Side-chain substitutions in a minibinder against a DUF3455 protein

The surface covered by this binder lay along an exposed strand of the target, flanked by a short helix bearing an arginine and by a long, largely polar loop. The target was a DUF3455 domain-containing protein from Alphaproteobacteria, and the binder was a 63-residue minibinder. All structures and binding effects described here were computed, and none was measured.

Target sequence: MTILQHRCPVAFTIATCLVCGSVWAQSAAEHHIWQDKRKFEPYSRTAKSITGAIRLSGNPDFATPGSKMAMTFGNGKKVGLTSVGASWRQWDETDDKKATAEVFKLSRDPGSLRNGNTLCGDPKSGPAQYVVFLERSTFGDSSPLLGMAVFGSKEVPHDINSQSLCGTFSYSTD

Starting binder sequence: MVEFPLDENRILVVSYYPETEEFVFQVKVRDGDDWVLKNEDVDISDELEERAKAAAIRAAAAQ

Folding the sequences together gives this model.
């Protein structure tokens, strides 16, 4: 309230400098929804028909390379995830904006999931090697979605346009 | 399984599994002169989705 009575151009300049300074800083306290130990319900058609609900477990420190967690699929199969680190790139194929994501190496392709489907579908596209998690914004009152992009090459994916992309899935936090 | 062109580079692929009564939605994506089946989620209209499901049921019954 008092600040509104003292409208000064200098305050605008100071705020601009603070914004520039904060763009670089990511702290160890940064938290994303894939760090939660919980069940995520399938939202996308691909998630519903292929993975079912997923459960993420473990204790991942955000963007600490080598940190581990596990993913359990709807059919009960479980795989290990080892962090490669954070990435700030285009990770949503429907959005040209950059998003904060974390890249994980899969311990193995889980093989057959719901209805005998696999994470990558076509054998030529797999086996699944990397999973990338991101938070996807929703319009309206909904909680953010957990996005999952799957890549079928030994090469660490650079962004969503990496040619090894073989699947995209999303999950609700509700 | 049935196929629906989405654009010059993508084909929607829909399968119906009578045993579980489930649909699988996939996409063939053009890669040069070839097509690669991927599990990429696509935004399609409710009308297209319902037509695709109905066609996939009919295709499965014809097997």
């Amino acid at each position: 309230m008092t600040i509104l009575q003292h409208r000064c151009p200098v305050a605008f300049t100071i705020a601009t400098c603070l914004v520039c300074g904060s763009v670089w800083a990511q702290s160890a306290a940064e938290h994303h929804i894939w760090q939660d130990k919980r069940k995520f319900e399938p939202y996308s058609r691909t998630a519903k028909s292929i993975t079912g609900a997923i459960r993420l477990s473990g204790n991942p420190d955000f963007a600490t390379p080598g940190s581990k967690m596990a993913m359990t699929f709807g059919n009960g199969k479980k795989v290990g995830l080892t962090s490669v680190g954070a990435s700030w790139r285009q990770w949503d194929e429907t959005d040209d904006k950059k998003a904060t994501a974390e890249v994980f190496k899969l311990s193995r392709d889980p093989g057959s999931l719901r209805n005998g489907n696999t994470l990558c579908g076509d054998p030529k596209s797999g086996p699944a090697q990397y999973v990338v998690f991101l938070e996807r914004s929703t319009f309206g009152d909904s909680s953010p979605l957990l996005g999952m992009a799957v890549f079928g090459s030994k090469e660490v994916p650079h962004d969503i346009n990496s040619q090894s992309l073989c699947g995209t899935f999303s999950y609700s936090t509700d | 399984m049935v196929e629906f062109p989405l654009d010059e580079n993508r084909i929607l692929v829909v399968s119906y599994y009578p045993e579980t009564e489930e649909f699988v939605f996939q996409v063939k994506v053009r890669d040069g002169d070839d097509w690669v089946l991927k599990n990429e989620d696509v935004d399609i209209s409710d009308e297209l989705e319902e037509r695709a499901k109905a066609a996939a049921i009919r295709a499965a019954a014809a097997q």

In the starting model, the binder's fourth strand paired through N39 with the backbone of target C166 and T168. Binder Y17, T20 and E22 gathered around target N115, while binder F25, V42, I44 and E49 surrounded target R45. Each round applied substitutions to the baseline, meaning the best design up to that point.

Round 1 made Y17L+F25Y+D34E. Binder Y17, in the second strand, rested on target N115, F25 in the third strand lay against target R45, and D34 had no lasting contact. Predicted affinity was essentially unchanged, and the starting design remained the baseline. The leucine and tyrosine kept their predecessors' partners, suggesting some latitude at both positions.

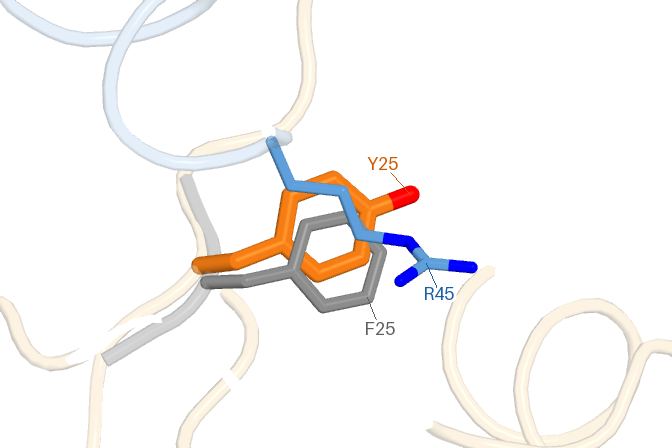
F25Y beside target R45, with the old side chain in gray, the new one in orange and the target in blue. The close-ups each come from a single predicted structure, whose polar contacts are dashed; a bond that most other predictions lack is treated as absent in the text.

Round 2 made E22D in the third strand, where the glutamate formed a salt bridge with target R114 and both touched and hydrogen-bonded to target N115. The variant was predicted to bind better and became the baseline. Aspartate made the same interactions, so the contacts did not explain the gain. A shorter acid may have lost less freedom on binding.

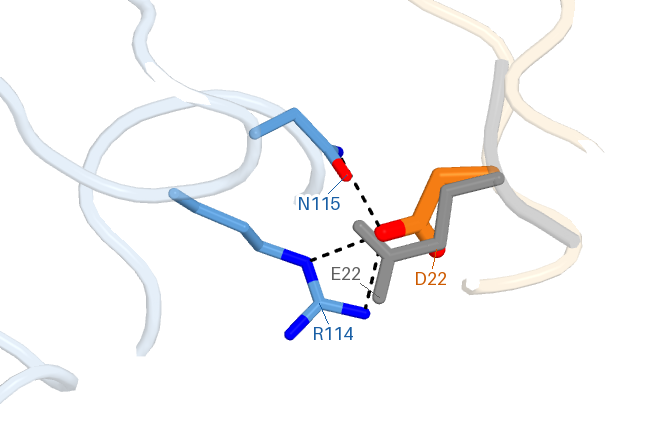
E22D with target R114 and N115.

Round 3 made D31L+N39H+I44M. D31 had no stable partner, and I44, in the loop after the fourth strand, leaned on target R45. Besides its strand pairing, N39 fitted against target I50 and F169 and hydrogen-bonded to the backbone of target T118 and L119. Predicted affinity was far lower, and the set was dropped. No reliable bound arrangement emerged. N39H was the natural suspect, since a ring would struggle to reproduce an enclosed amide's hydrogen bonds, but it was not tested alone.

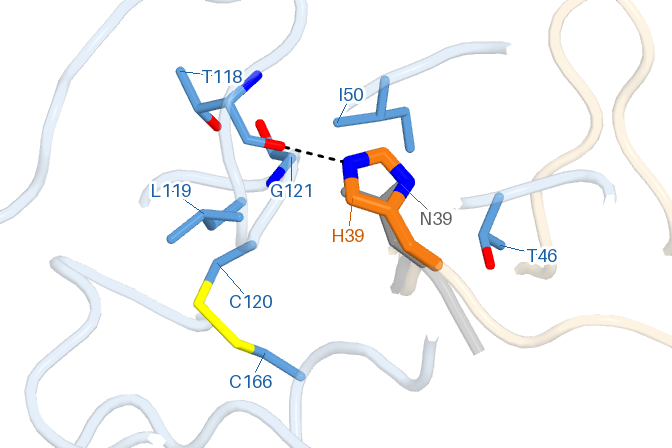
N39H among target residues including I50, T118, L119 and C166.

Round 4 made F25W+E40L+I44L. F25 and I44 both contacted target R45. E40, in the fourth strand, only grazed target T46 and L165 through T168, and in the starting model it sat near the like charge of target E93. This design was predicted to bind far more tightly and became the baseline.

L40 now settled onto target L165 and G167, while W25 and L44 stayed on target R45. Binder L37 gained contact with target D122 and a hydrogen bond from its backbone to target S125, and binder K38 reached the backbone of target Q163, although binder V24 left target S49. Exchanging a poorly placed charge for nonpolar packing plausibly seated the strand better, but the credit could not be divided among the substitutions.

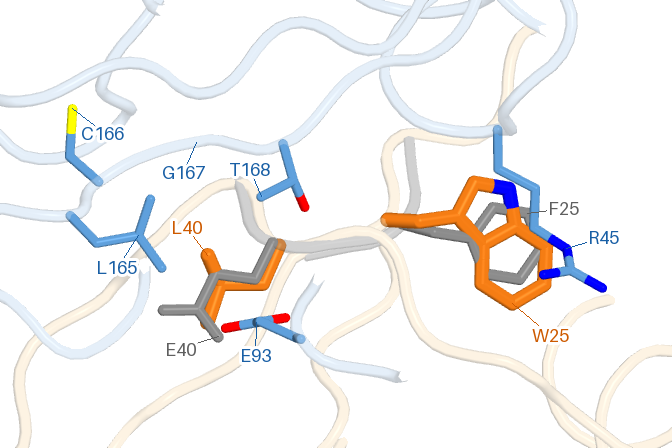
E40L and F25W with target R45, E93 and L165 through T168.

Round 5 made L37M+L40V+D41S. L37 lay against target D122, L40 covered target L165 and G167, and D41, just beyond the strand, touched target S44 while its backbone bonded to target T168. The variant underperformed the baseline by a wide margin in silico and was discarded. Its placement on the target was too uncertain to read. Valine may have lacked leucine's reach, though either other change could have contributed.

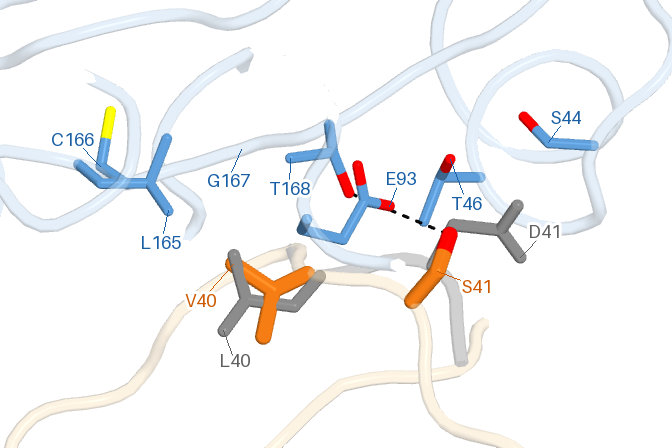
D41S and L40V with target residues including S44, L165, G167 and T168.

Round 6 made L37A alone, at the leucine whose side chain met target D122 and whose backbone bonded to target S125. It was predicted to bind more weakly, so leucine stayed. Alanine preserved the backbone bond but no longer reached D122, which implied that the side-chain packing was useful even against a charged residue.

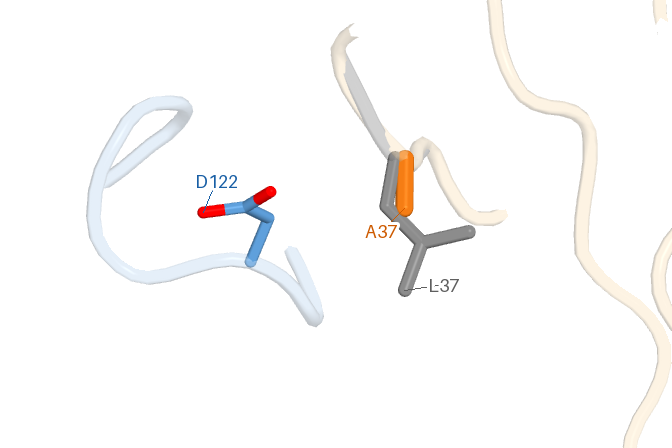
L37A next to target D122.

Round 7 made Q26R+L40G+L44H. Q26, in the third strand, only brushed target G121, whereas L40 sat on target L165 and G167 and L44 on target R45. The design was predicted to bind far worse and was set aside, with no dependable model of the complex. Glycine would have removed the leucine's packing and loosened the strand, a reasonable explanation that this combination could not isolate.

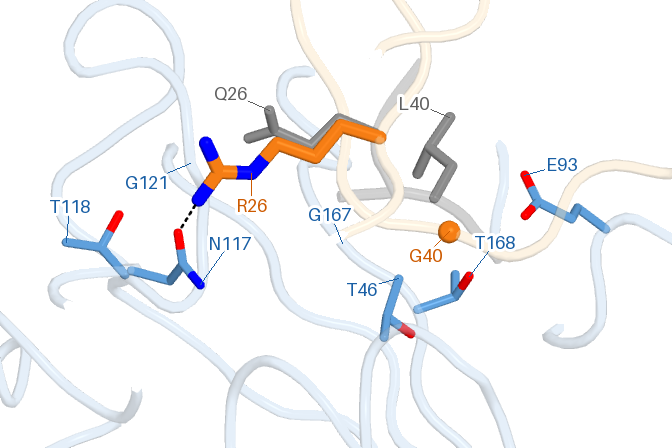
L40G and Q26R with target residues including N117, G121, G167 and T168.

Round 8 made K38I in the fourth strand. The lysine ran along target L165 and C166 and hydrogen-bonded to the backbone of target Q163 and L165. Predicted affinity was much lower, and lysine was retained. Isoleucine touched only C166. Elsewhere, binder L37 lost its bond to target S125, L40 came off target L165, and D22 no longer lay against target N115. Lysine apparently anchored this region by offering both a long aliphatic stem and an amine for backbone carbonyls.

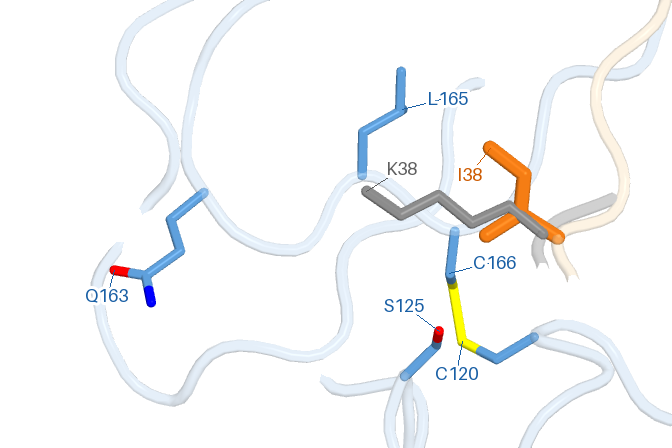
K38I with target C120, S125, Q163, L165 and C166.

Round 9 made L40W, replacing the leucine over target L165 and G167. The variant was predicted to bind far more weakly and was not kept. Tryptophan touched the same residues, but binder K38 lost its hydrogen bond to target Q163. The indole was probably too bulky to occupy this spot without disturbing the neighboring lysine.

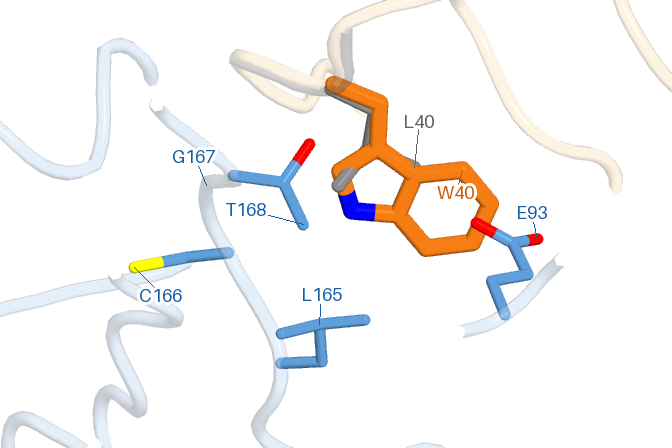
L40W with target E93 and L165 through T168.

Round 10 made D22L+F23I+L40S. D22 engaged target R114 and N115, its neighbor F23 scarcely reached target S49, and L40 covered target L165 and G167. The combination fell far short of the baseline in silico and was dropped. The binder could not be placed with any certainty. Removing a salt bridge and a nonpolar contact together was a likely cause, with the share of each unknown.

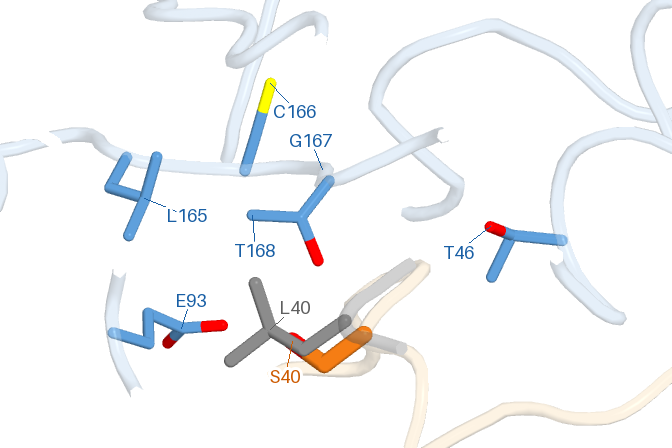
L40S with target T46, E93 and L165 through T168.

Round 11 made V42I, at a loop residue that hydrogen-bonded to target R45 through its backbone. It was predicted to bind about as well as the baseline, which stood. Isoleucine kept that bond, as expected for an interaction that did not involve the side chain.

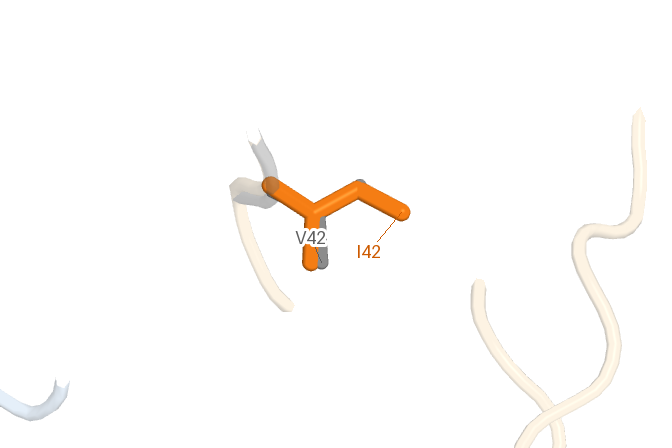
V42I, with no target residue near enough to be drawn.

Round 12 made D22L+W25F+L37A. D22 paired with target R114 and N115, W25 lay against target R45, and L37 against target D122. Predicted affinity was far lower, and the baseline held. L22 hardly reached its former partners, A37 kept only the backbone bond to target S125, and F25 still met R45. The drop exceeded that of L37A alone, most plausibly because the acid's polar contacts were gone, although the smaller ring could also have mattered.

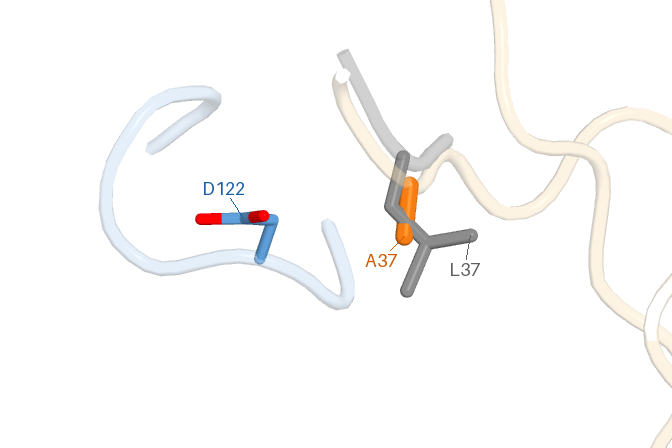
L37A and target D122.

Round 13 made E19R+D22E+A54E. Neither E19, in a loop, nor A54, in the helix, had a persistent contact, while D22 engaged target R114 and N115. The design performed on a par with the baseline in silico and was not adopted. R19 and E54 found no partners, and E22 kept the salt bridge and hydrogen bond but lost the packing against N115. Aspartate's advantage in round 2 may therefore have depended on context, or been offset here by the other substitutions.

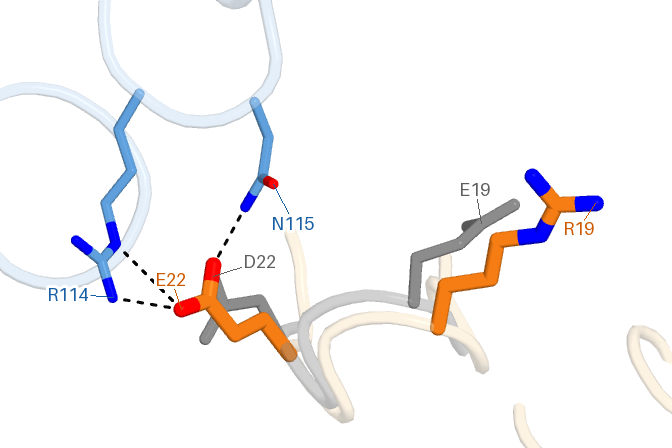
D22E and E19R with target R114 and N115.

Round 14 made Y17N, at the tyrosine resting on target N115. Predicted affinity stayed about level, and tyrosine was retained. Asparagine made only glancing contact with N115, so the ring's packing seemed to contribute little, in keeping with round 1.

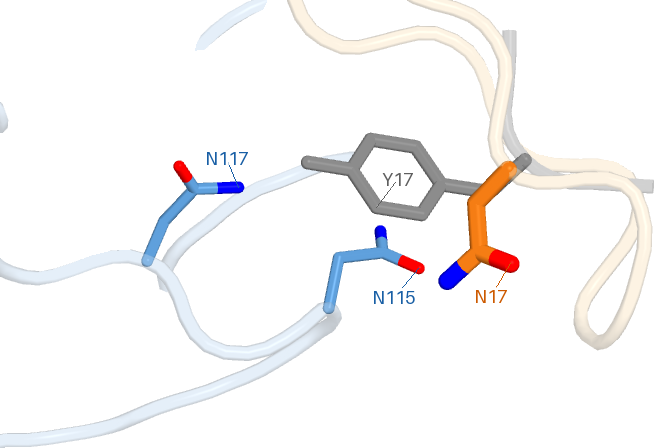
Y17N near target N115 and N117.

Round 15 made D22I, at the aspartate that bridged to target R114 and bonded to target N115. The variant was predicted to bind worse and was rejected. Isoleucine still lay against N115 but made neither polar interaction, and binder T20 also lost its hydrogen bond to that residue. This single substitution gave the most direct indication that packing alone could not replace the carboxylate.

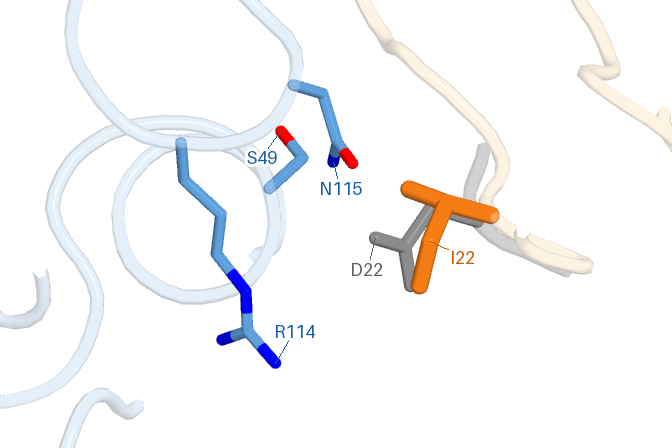
D22I with target S49, R114 and N115.

Round 16 made Y17H+D22E+D41L. Y17 touched target N115, D22 engaged target R114 and N115, and D41 met target S44 while its backbone bonded to target T168. The design was predicted to bind much more weakly and was discarded. H17 stayed on N115, and E22 behaved as in round 13. L41 kept the aspartate's contacts and added packing on target T168 and F169, so the contacts did not account for so large a loss. Earlier tolerance of changes at position 17 and of glutamate at 22 cast suspicion on D41L, without isolating it.

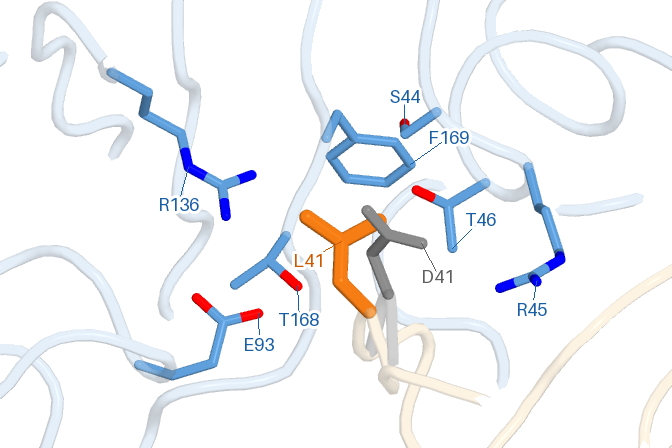
D41L among target residues including S44, R45, R136, T168 and F169.

Round 17 made L37W, at the leucine that contacted target D122 and bonded through its backbone to target S125. Predicted affinity was far lower, and leucine stayed. Tryptophan kept both interactions and added a hydrogen bond from its backbone to D122, while binder V24 replaced binder D22 in lying against target N115. The local contacts offered no explanation, but that distant change hinted that the large ring had shifted the binder.

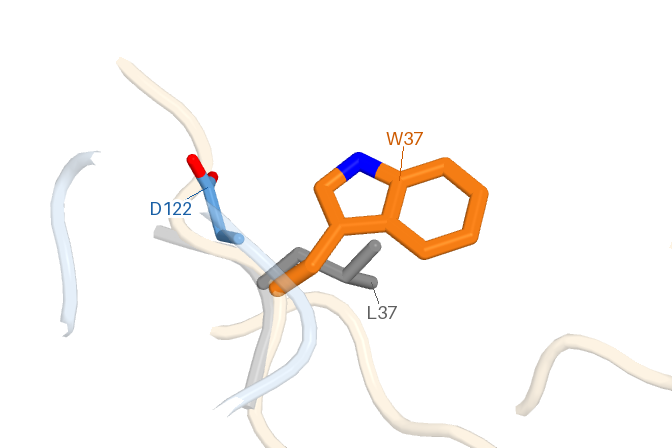
L37W beside target D122.

The best design overall was the one from round 4, carrying E22D+F25W+E40L+I44L. It was predicted to bind far better than the starting design, and its interface was modelled with confidence.

Final binder sequence: MVEFPLDENRILVVSYYPETEDFVWQVKVRDGDDWVLKNLDVDLSDELEERAKAAAIRAAAAQ

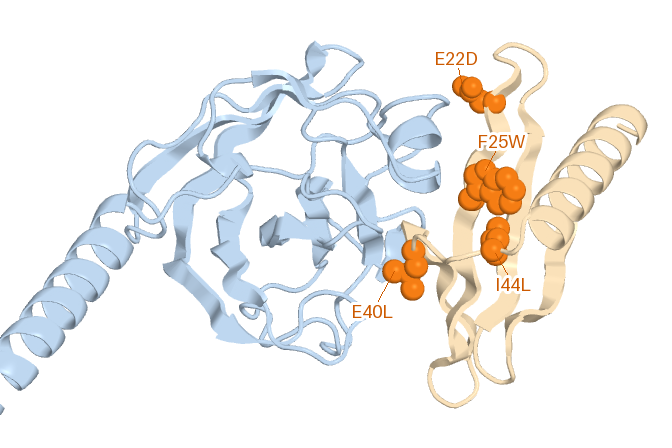
The whole final complex, with the target in pale blue, the binder in pale orange and the side chains that differ from the start as orange spheres.

Taken together, the predictions favored a binder whose fourth strand fitted closely along the target's exposed strand. Leucine suited position 37, against target D122, better than either alanine or tryptophan. Position 38 favored lysine, which reached the backbone of target Q163 and L165. Position 40 favored a medium-sized nonpolar side chain, leucine, over target L165 and G167. The small polar residues N39 and D41 appeared worth keeping, although they were changed only in combinations.

On the flanks, the predictions favored an acid at binder position 22 for target R114 and N115, with some preference for aspartate. Around target R45, the best design placed an aromatic ring at 25, an aliphatic side chain at 44 and glutamate at 49, none tested alone. Binder positions 17, 19, 34, 42 and 54 appeared tolerant of change. The predictions argued against a hydrophobic residue in place of the charge at 22 or 38, against tryptophan at 37 or 40, against trimming the leucine at 37 and, less certainly, against a small or acidic residue at 40.